# Substitutions in a minibinder against a Flavobacterium adhesin domain

The target is an auto-transporter adhesin head GIN domain-containing protein from Flavobacterium, possibly just one domain of it.

Target sequence: MTTVSCKSQNLEAKELKNFKLKNLIGNINYFQSYTLVDNLVNIVIIKNPPGSAKNEESGEVSNNLYLSKCEFGELPICKLYLLENFININIVKVYEDKKNIKIDITSGNFNQRKSNTILISLN

Starting minibinder sequence: NDEDYEFSQEILAAALLAVSSFMAANGGKKATPEEVMAFYKKNGYYKELEGNPEAVKDFEELVKALVAMQ

A model of the two together, with the target as the first chain:
């Protein structure tokens, strides 16, 4: 069974200008692969445009996290997840138990850091 | 411009899916752009893009960028 996350629905090709793609590529600031027990996890972090953090005084921008979860195999079943609007996100640990993939993160302004664990169900 | 943002998210998601699927099919092997594109075409994802050569080129460039960051 192949499953795609709610933000990666049917891809309908439209004509794309290279200018927008160049900006997107320049905003990719993280790509890391995690080979876990039964799954491969890839994480991409994309910097959003200026003003995206809605804090113009600091110049901070938000980041979006794109995560793929794929079962290993000749025809991998993959799911894609989008988590939006993190400020200064840092990936601390990615691990797996029988029920979940867990991603420990820190985020927030440099003087107001917080920690969370993202849970992705293995069902 | 919301429409441009959503399109960029969709093409990024597709490229990440292509890279991830290839890697998962090959035990987590580090990928080359050529391997990812061949794998994607073989598995039918390419058909949605075939009518738009500019979109295919943009997709391929994004795959290259992701793979280069490994």
């Amino acid at each position: 069974m192949t499953t795609v996350s709610c933000k990666s629905q049917n891809l309908e090709a439209k004509e794309l200008k290279n200018f927008k793609l160049k900006n997107l590529i320049g905003n990719i600031n993280y790509f890391q692969s995690y080979t876990l027990v039964d799954n491969l996890v890839n994480i991409v972090i994309i910097k959003n445009p200026p003003g995206s953090a809605k804090n113009e005084e600091s110049g901070e921008v938000s980041n979006n996290l794109y995560l793929s979860k794929c079962e290993f195999g000749e025809l991998p079943i993959c799911k894609l997840y989008l988590l939006e609007n993190f400020i200064n996100i840092n990936i601390v640990k990615v691990y797996e138990d029988k029920k979940n993939i867990k991603i420990d993160i820190t985020s927030g302004n440099f003087n107001q850091r917080k920690s969370n664990t993202i849970l992705i169900s293995l069902n | 411009n919301d429409e441009d943002y959503e399109f960029s998210q969709e093409i990024l998601a597709a490229a990440l899916l292509a890279v991830s699927s290839f890697m998962a099919a090959n035990g987590g092997k580090k990928a080359t752009p050529e391997e990812v594109m061949a794998f994607y075409k073989k598995n039918g994802y390419y058909k949605e893009l075939e009518g738009n050569p500019e979109a295919v080129k943009d997709f391929e460039e994004l795959v290259k960028a992701l793979v280069a960051m490994q």

Every structure and outcome here is a computed prediction, and none rests on a binding measurement.

## 1. Positions 17 and 49

What happens when the binder takes L17I in helix 1 and L49I in helix 3? The pair is predicted to be neutral, and the starting design stays. The binder's L17 rests against the target's C78, whereas isoleucine only grazes the target's L80. Position 49 has no lasting contact in either form. Both substitutions keep size and hydrophobicity, which may be why they matter so little.

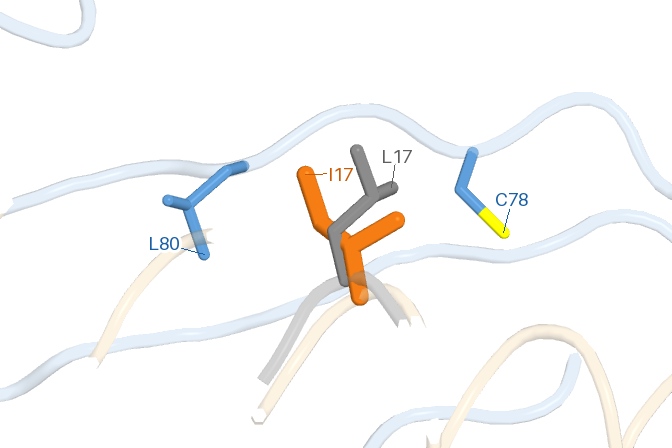
L17I near the target's C78 and L80, with the old side chain gray, the new one orange and target residues blue. Here and below, any dashes link polar atoms that lie close in one sampled model; the text counts only contacts that most of the models share.

## 2. Positions 13 and 70

How does the binder respond to A13L in helix 1 and Q70N at its C-terminus? Predicted affinity is essentially unchanged, so neither is kept. Alanine hardly reaches the target's L80, while leucine lies against both L80 and Y66. The shorter amide at position 70 still meets the target's F31 and adds a hydrogen bond to its S33. Extra contacts, then, need not bring a predicted gain.

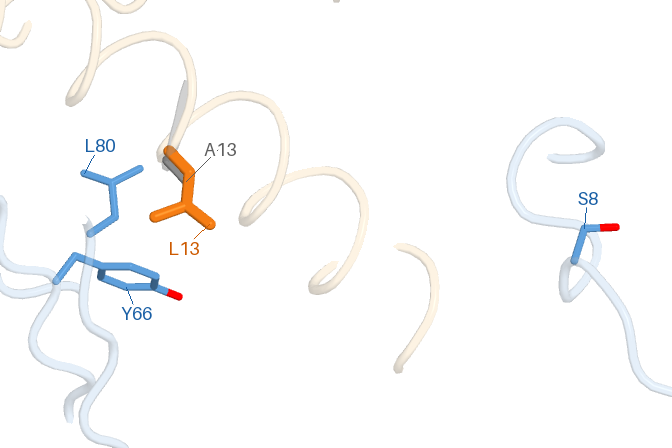
A13L with the target's S8, Y66 and L80.

## 3. Positions 7, 28, 48 and 66

What follows from F7M, G28T, E48F and L66D together? Predicted affinity falls sharply, and the variant is dropped. It cannot be placed reliably on the target, so only the old contacts offer clues. The binder's F7 and E48 have no persistent partners, and its loop residue G28 just brushes the target's L40 and F72. Its L66, in helix 4, touches the target's V44. A charged aspartate on that hydrophobic patch is a plausible culprit, though losing a flexible glycine could also count.

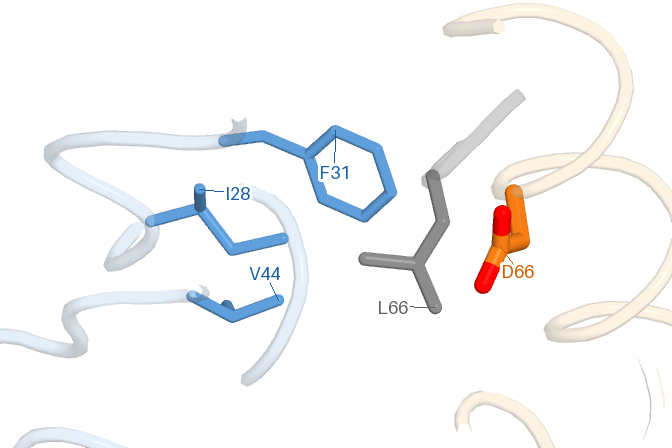
L66D with the target's I28, F31 and V44.

## 4. Positions 12 and 52

What do L12Q in helix 1 and N52F in a loop do? The modelled interface deteriorates, and the starting design remains. The binder's L12 sits against the target's I46 and Y66. Glutamine instead meets the target's L21 and L24, hydrogen-bonding to the L24 backbone. Position 52 stays out of contact. The new polar bond probably fails to repay the lost hydrophobic packing, although neither substitution is tested alone.

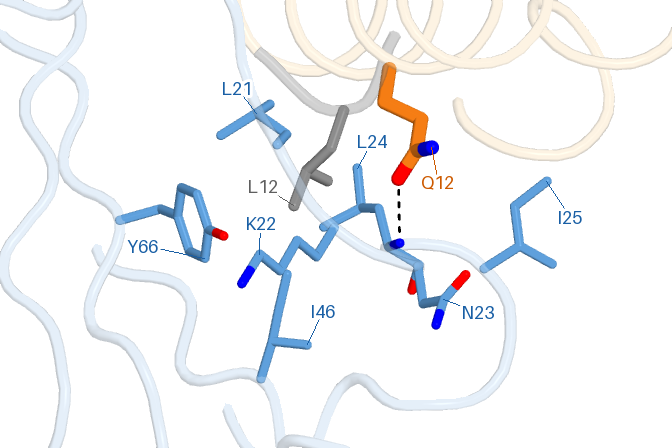
L12Q among the target's L21, L24, I46 and Y66.

## 5. Positions 12 and 66

And if position 12 becomes aromatic, with L12F accompanied by L66E? This variant underperforms in silico and is set aside. Phenylalanine keeps the target's I46 and Y66 and also reaches its I28 and V44. Glutamate at binder position 66 leaves V44 for the target's F31. The ring may crowd the site, or the charge may suit its nonpolar neighbours poorly, and this pair cannot tell us which.

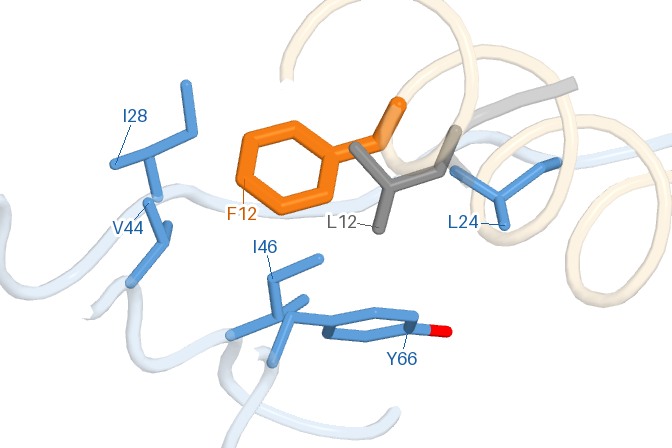
L12F with the target's L24, I28, V44, I46 and Y66.

## 6. Positions 11, 12, 20 and 43

How do I11Y, L12I and S20K in helix 1 fare alongside N43R in helix 2? They are predicted to be strongly deleterious and are discarded. No dependable complex emerges. The binder's I11 and N43 have little or no contact to lose, but its L12 meets the target's I46 and Y66, and its S20 hydrogen-bonds to the target's N42 and S68. A long, charged lysine is unlikely to fit where a small hydroxyl makes those bonds, so S20K is the leading suspect, though unproven.

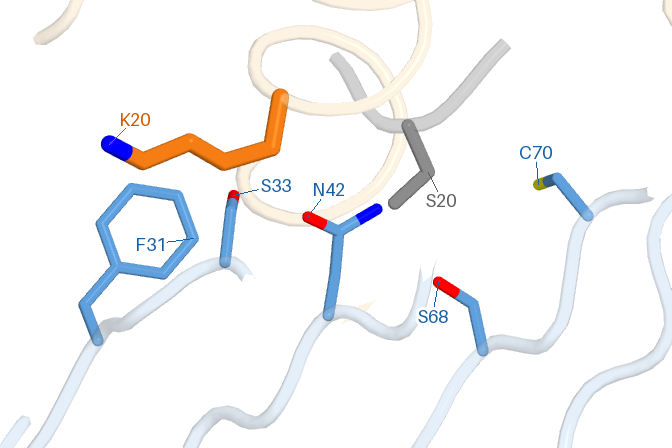
S20K with the target's F31, S33, N42, S68 and C70.

## 7. Positions 24 and 66

What comes of A24L late in helix 1, paired with L66I? Predicted affinity decreases steeply, so the starting design stands. Again the model finds no trustworthy arrangement. The binder's A24 nestles among the target's L40, C70, F72 and P76, close enough for a backbone-to-backbone hydrogen bond with G73. Leucine may be too large for this niche, though a beta-branched isoleucine at position 66 could also disturb helix 4.

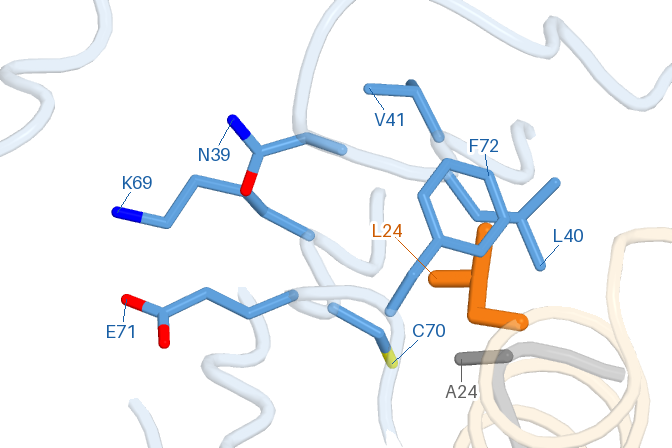
A24L, with the variant laid onto the earlier design's pose, near the target's L40, C70, E71 and F72.

## 8. Positions 4 and 9

What is the effect of D4E and Q9L, both early in helix 1? Predicted affinity rises, and this variant becomes the best design so far. Aspartate has no lasting partner, but the longer glutamate reaches the target's K20, whose charge complements its own. Glutamine touches the target's Y66, and leucine keeps that contact while adding the target's L24.

The binder also settles differently. Its Y5 gains a hydrogen bond to the target's N27 and its L17 trades the target's C78 for L80, while its L12 and A24 lose the target's Y66 and C70, respectively. A better grip on the target's helical stretch probably explains the gain, but the credit belongs to the pair.

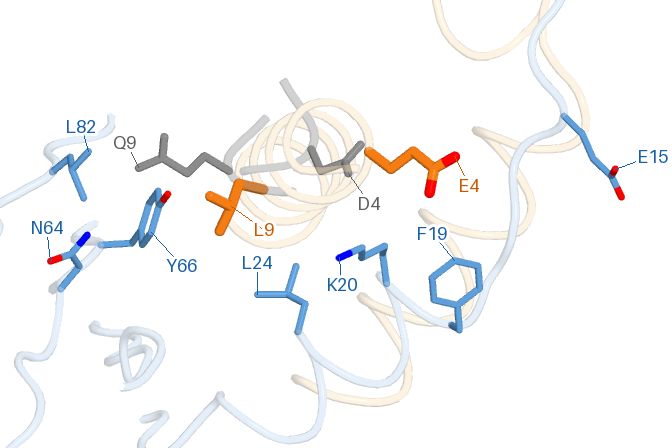
Q9L and D4E with the target's F19, K20, L24 and Y66.

## 9. Positions 4, 5, 62 and 65

Where do E4Q and Y5H in helix 1, plus L62V and A65P in helix 4, take this new design? They are predicted to be deleterious, and variant 8 stays ahead. Glutamine still touches the target's K20 but has no charge. The binder's Y5 lies against the target's K20 and L24 and hydrogen-bonds to N27, whereas histidine only skims K20. Valine keeps the target's L21 and I25, and proline keeps I25, although proline tends to distort helices. The lost tyrosine contacts and the proline are both plausible causes.

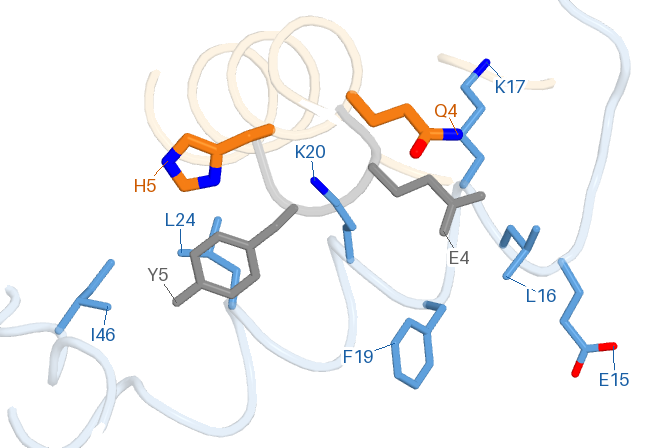
Y5H and E4Q with the target's F19, K20, L24 and I46.

## 10. Positions 24 and 61

What about A24Y together with E61V in helix 4? The modelled interface deteriorates severely, and neither is kept. Tyrosine hydrogen-bonds to the backbone of the target's E71 and G73, but gives up L40 and alanine's backbone-to-backbone bond. Valine retains the target's L21 and adds F19. At the other end of helix 1, the binder's L9 loses the target's L24 and Y66, which suggests that the large ring unseats the helix.

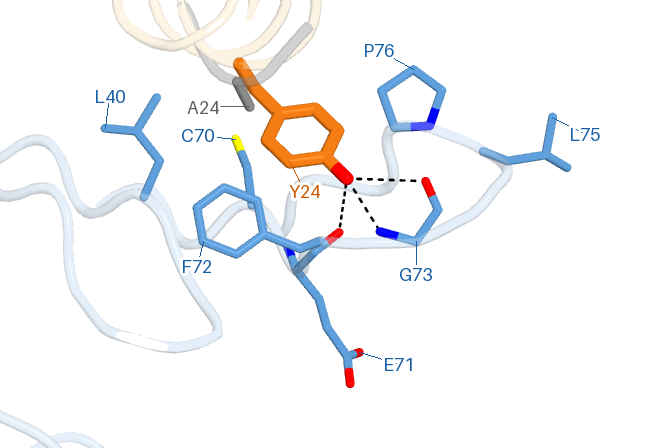
A24Y with the target's L40, C70, E71, F72, G73 and P76.

## 11. Positions 8, 9, 12 and 39

How does the design take S8E, L9Y and L12F in helix 1, with F39L in helix 2? Predicted affinity decreases, leaving variant 8 in place. Glutamate presses on the target's K20 and L21, which serine scarcely reaches. Tyrosine extends to the target's F19 and L21, and both new residues form backbone hydrogen bonds. Phenylalanine adds the target's V44 and Y66, while position 39 loses its faint touch on the target's E74 and P76.

The binder moves, however: its E4 leaves the target's K20, and its Y5 loses the target's L24 and N27. The added bulk may displace the contacts seen in variant 8.

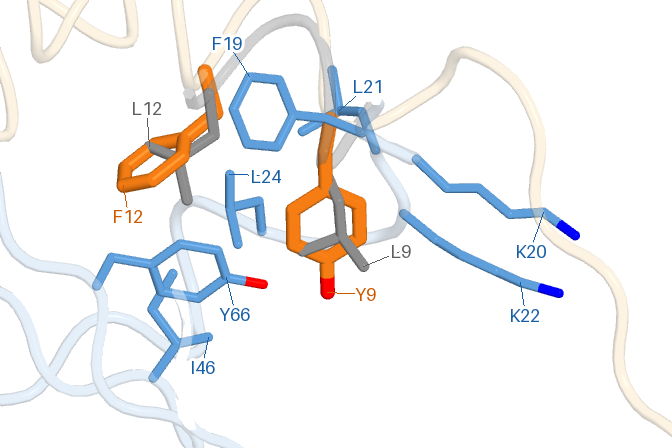
L12F and L9Y with the target's F19, K20, L21, L24, I46 and Y66.

## 12. Positions 4 and 24

What happens with E4D, a return to the starting residue, and A24F? Predicted affinity falls a long way, and the variant is rejected. The binder has no credible placement. Aspartate may again be too short for the target's K20, but the starting design forms a complex with it. Suspicion therefore falls mainly on the ring, in the space alanine occupies beside the target's L40, F72 and P76.

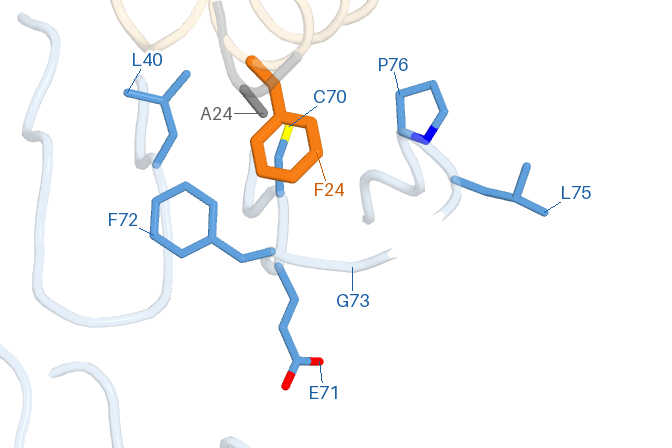
A24F with the target's L40, C70, F72, G73 and P76.

## 13. Positions 8, 57, 58 and 62

What results from S8L in helix 1 with K57E, D58A and L62I in helix 4? This variant outperforms variant 8 in silico and becomes the best design so far. Leucine turns serine's glancing approach into firm contact with the target's K20 and L21. Alanine keeps L21 while removing a charge beside it, and isoleucine adds the target's L24 to L21 and I25. Position 57 loses only a faint contact with the target's N18.

Elsewhere, the binder's D2 forms a salt bridge with the target's K20, and its L12 and A24 regain the target's Y66 and C70. A few contacts go, including that of the binder's L66 with the target's V44. Better nonpolar cover around the target's L21 is a reasonable explanation, though no substitution is isolated.

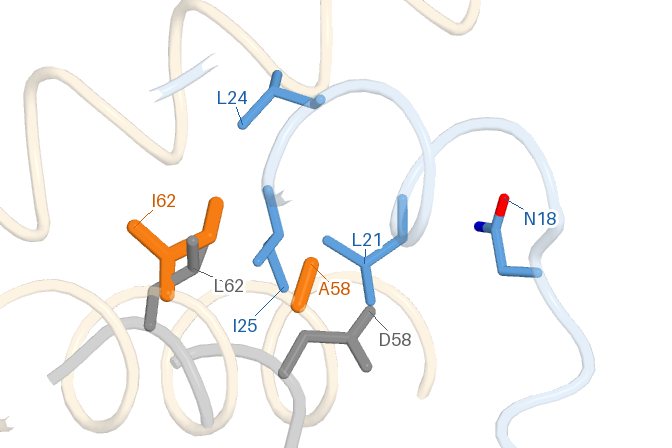
L62I and D58A with the target's N18, L21, L24 and I25.

## 14. Positions 1 and 13

How do N1S at the N-terminus and A13E compare with that design? Predicted affinity holds about level, so variant 13 stays. Position 1 has no stable contact either way. Glutamate reaches the target's Y66 and L80, which alanine only brushes, but the binder's L17 loses L80 and its I62 loses the target's I25. The gains and losses may cancel.

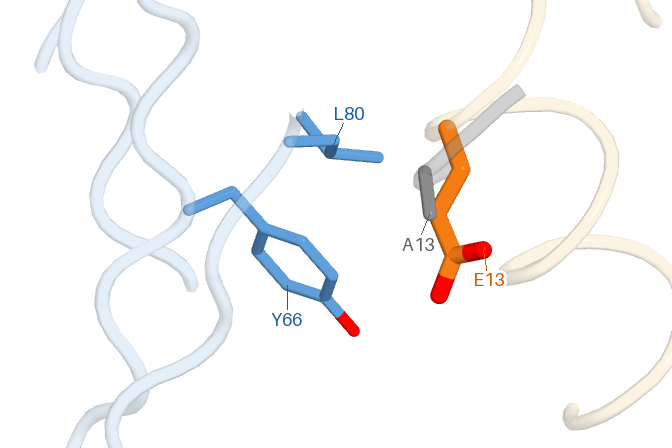
A13E with the target's Y66 and L80.

## 15. Positions 13 and 38

And when A13E comes with A38S in helix 2? This pair is also predicted to be neutral and is not carried forward. Position 38 stays clear of the target. Glutamate again meets the target's Y66 and L80, and the binder's L17 again loses L80. With leucine also tolerated in variant 2, position 13 appears fairly indifferent to side-chain chemistry.

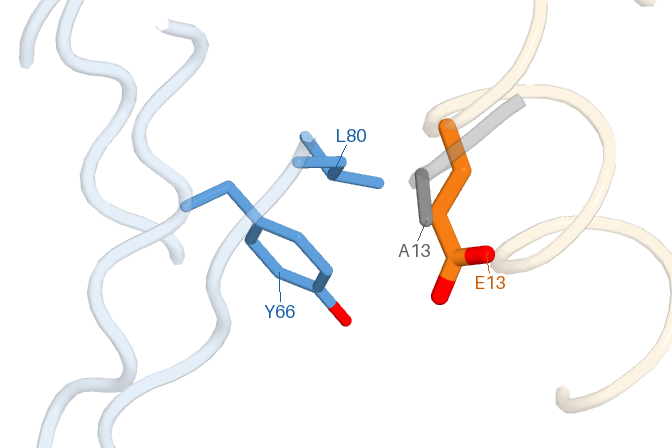
A13E, from the variant with A38S, beside the target's Y66 and L80.

## 16. Positions 17, 24, 25 and 34

What do L17M, A24F and A25Q in helix 1 do together with E34A in helix 2? The variant underperforms in silico and is not kept. Methionine adds the target's C78 and K79 to L80, glutamine keeps the target's P76, and position 34 makes no lasting contact. Phenylalanine retains alanine's neighbours and adds the target's E71, but the backbone bond to G73 disappears, and the binder's L16 loses the target's L80. The ring is accommodated this time, yet probably holds the helix away from the target's loop.

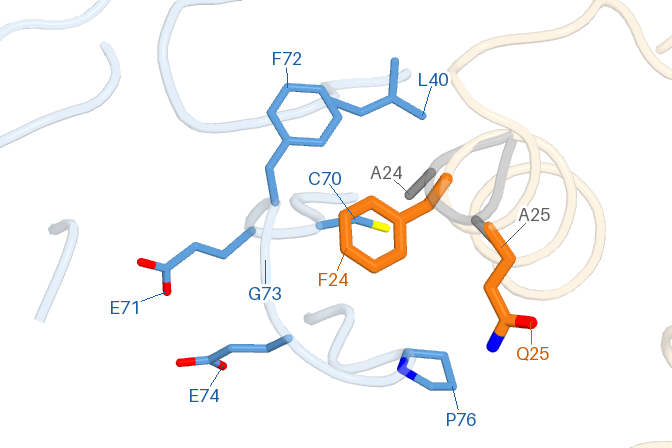
A24F and A25Q with the target's L40, C70, E71, F72, G73 and P76.

## What the target wants from a binder

The best design overall is variant 13, which carries D4E, S8L, Q9L, K57E, D58A and L62I. It far outperforms the starting design in silico, and its interface is modelled with confidence.

Final sequence: NDEEYEFLLEILAAALLAVSSFMAANGGKKATPEEVMAFYKKNGYYKELEGNPEAVEAFEEIVKALVAMQ

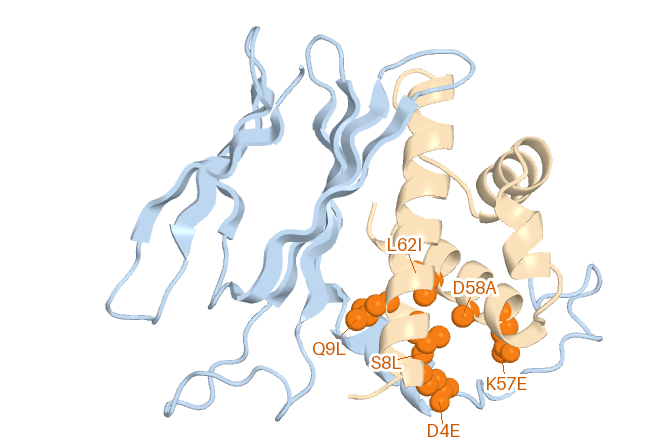
The final complex, with the target pale blue, the binder pale orange and side chains that differ from the start as orange spheres.

The predictions favor a largely nonpolar face built from binder helices 1 and 4. Aliphatic side chains at binder positions 8, 9, 58, 62 and 65 cover the target's L21, L24 and I25. Leucines at 12, 16 and 17 meet the target's strands around V44, I46, Y66 and L80, while the binder's L66 and M69 cover the target's I28 to F31. Positions 16 and 69 are never varied, so their role rests on contacts alone.

The favored polar residues have specific partners. The binder's acidic D2 and E4 lie by the target's K20, its Y5 hydrogen-bonds to the target's N27, and its small S20 bonds to the target's N42 and S68. Binder position 13 is permissive.

The clearest preference is for alanine at binder position 24, close to the backbone of the target's G73, since every variant with a larger residue there loses predicted affinity. The predictions also argue against replacing the binder's L12, putting an acid at 66, lysine at 20 or proline in helix 4, though each is tested only alongside other substitutions. Throughout, they favor side chains that fit the available space over those that simply touch more of the target.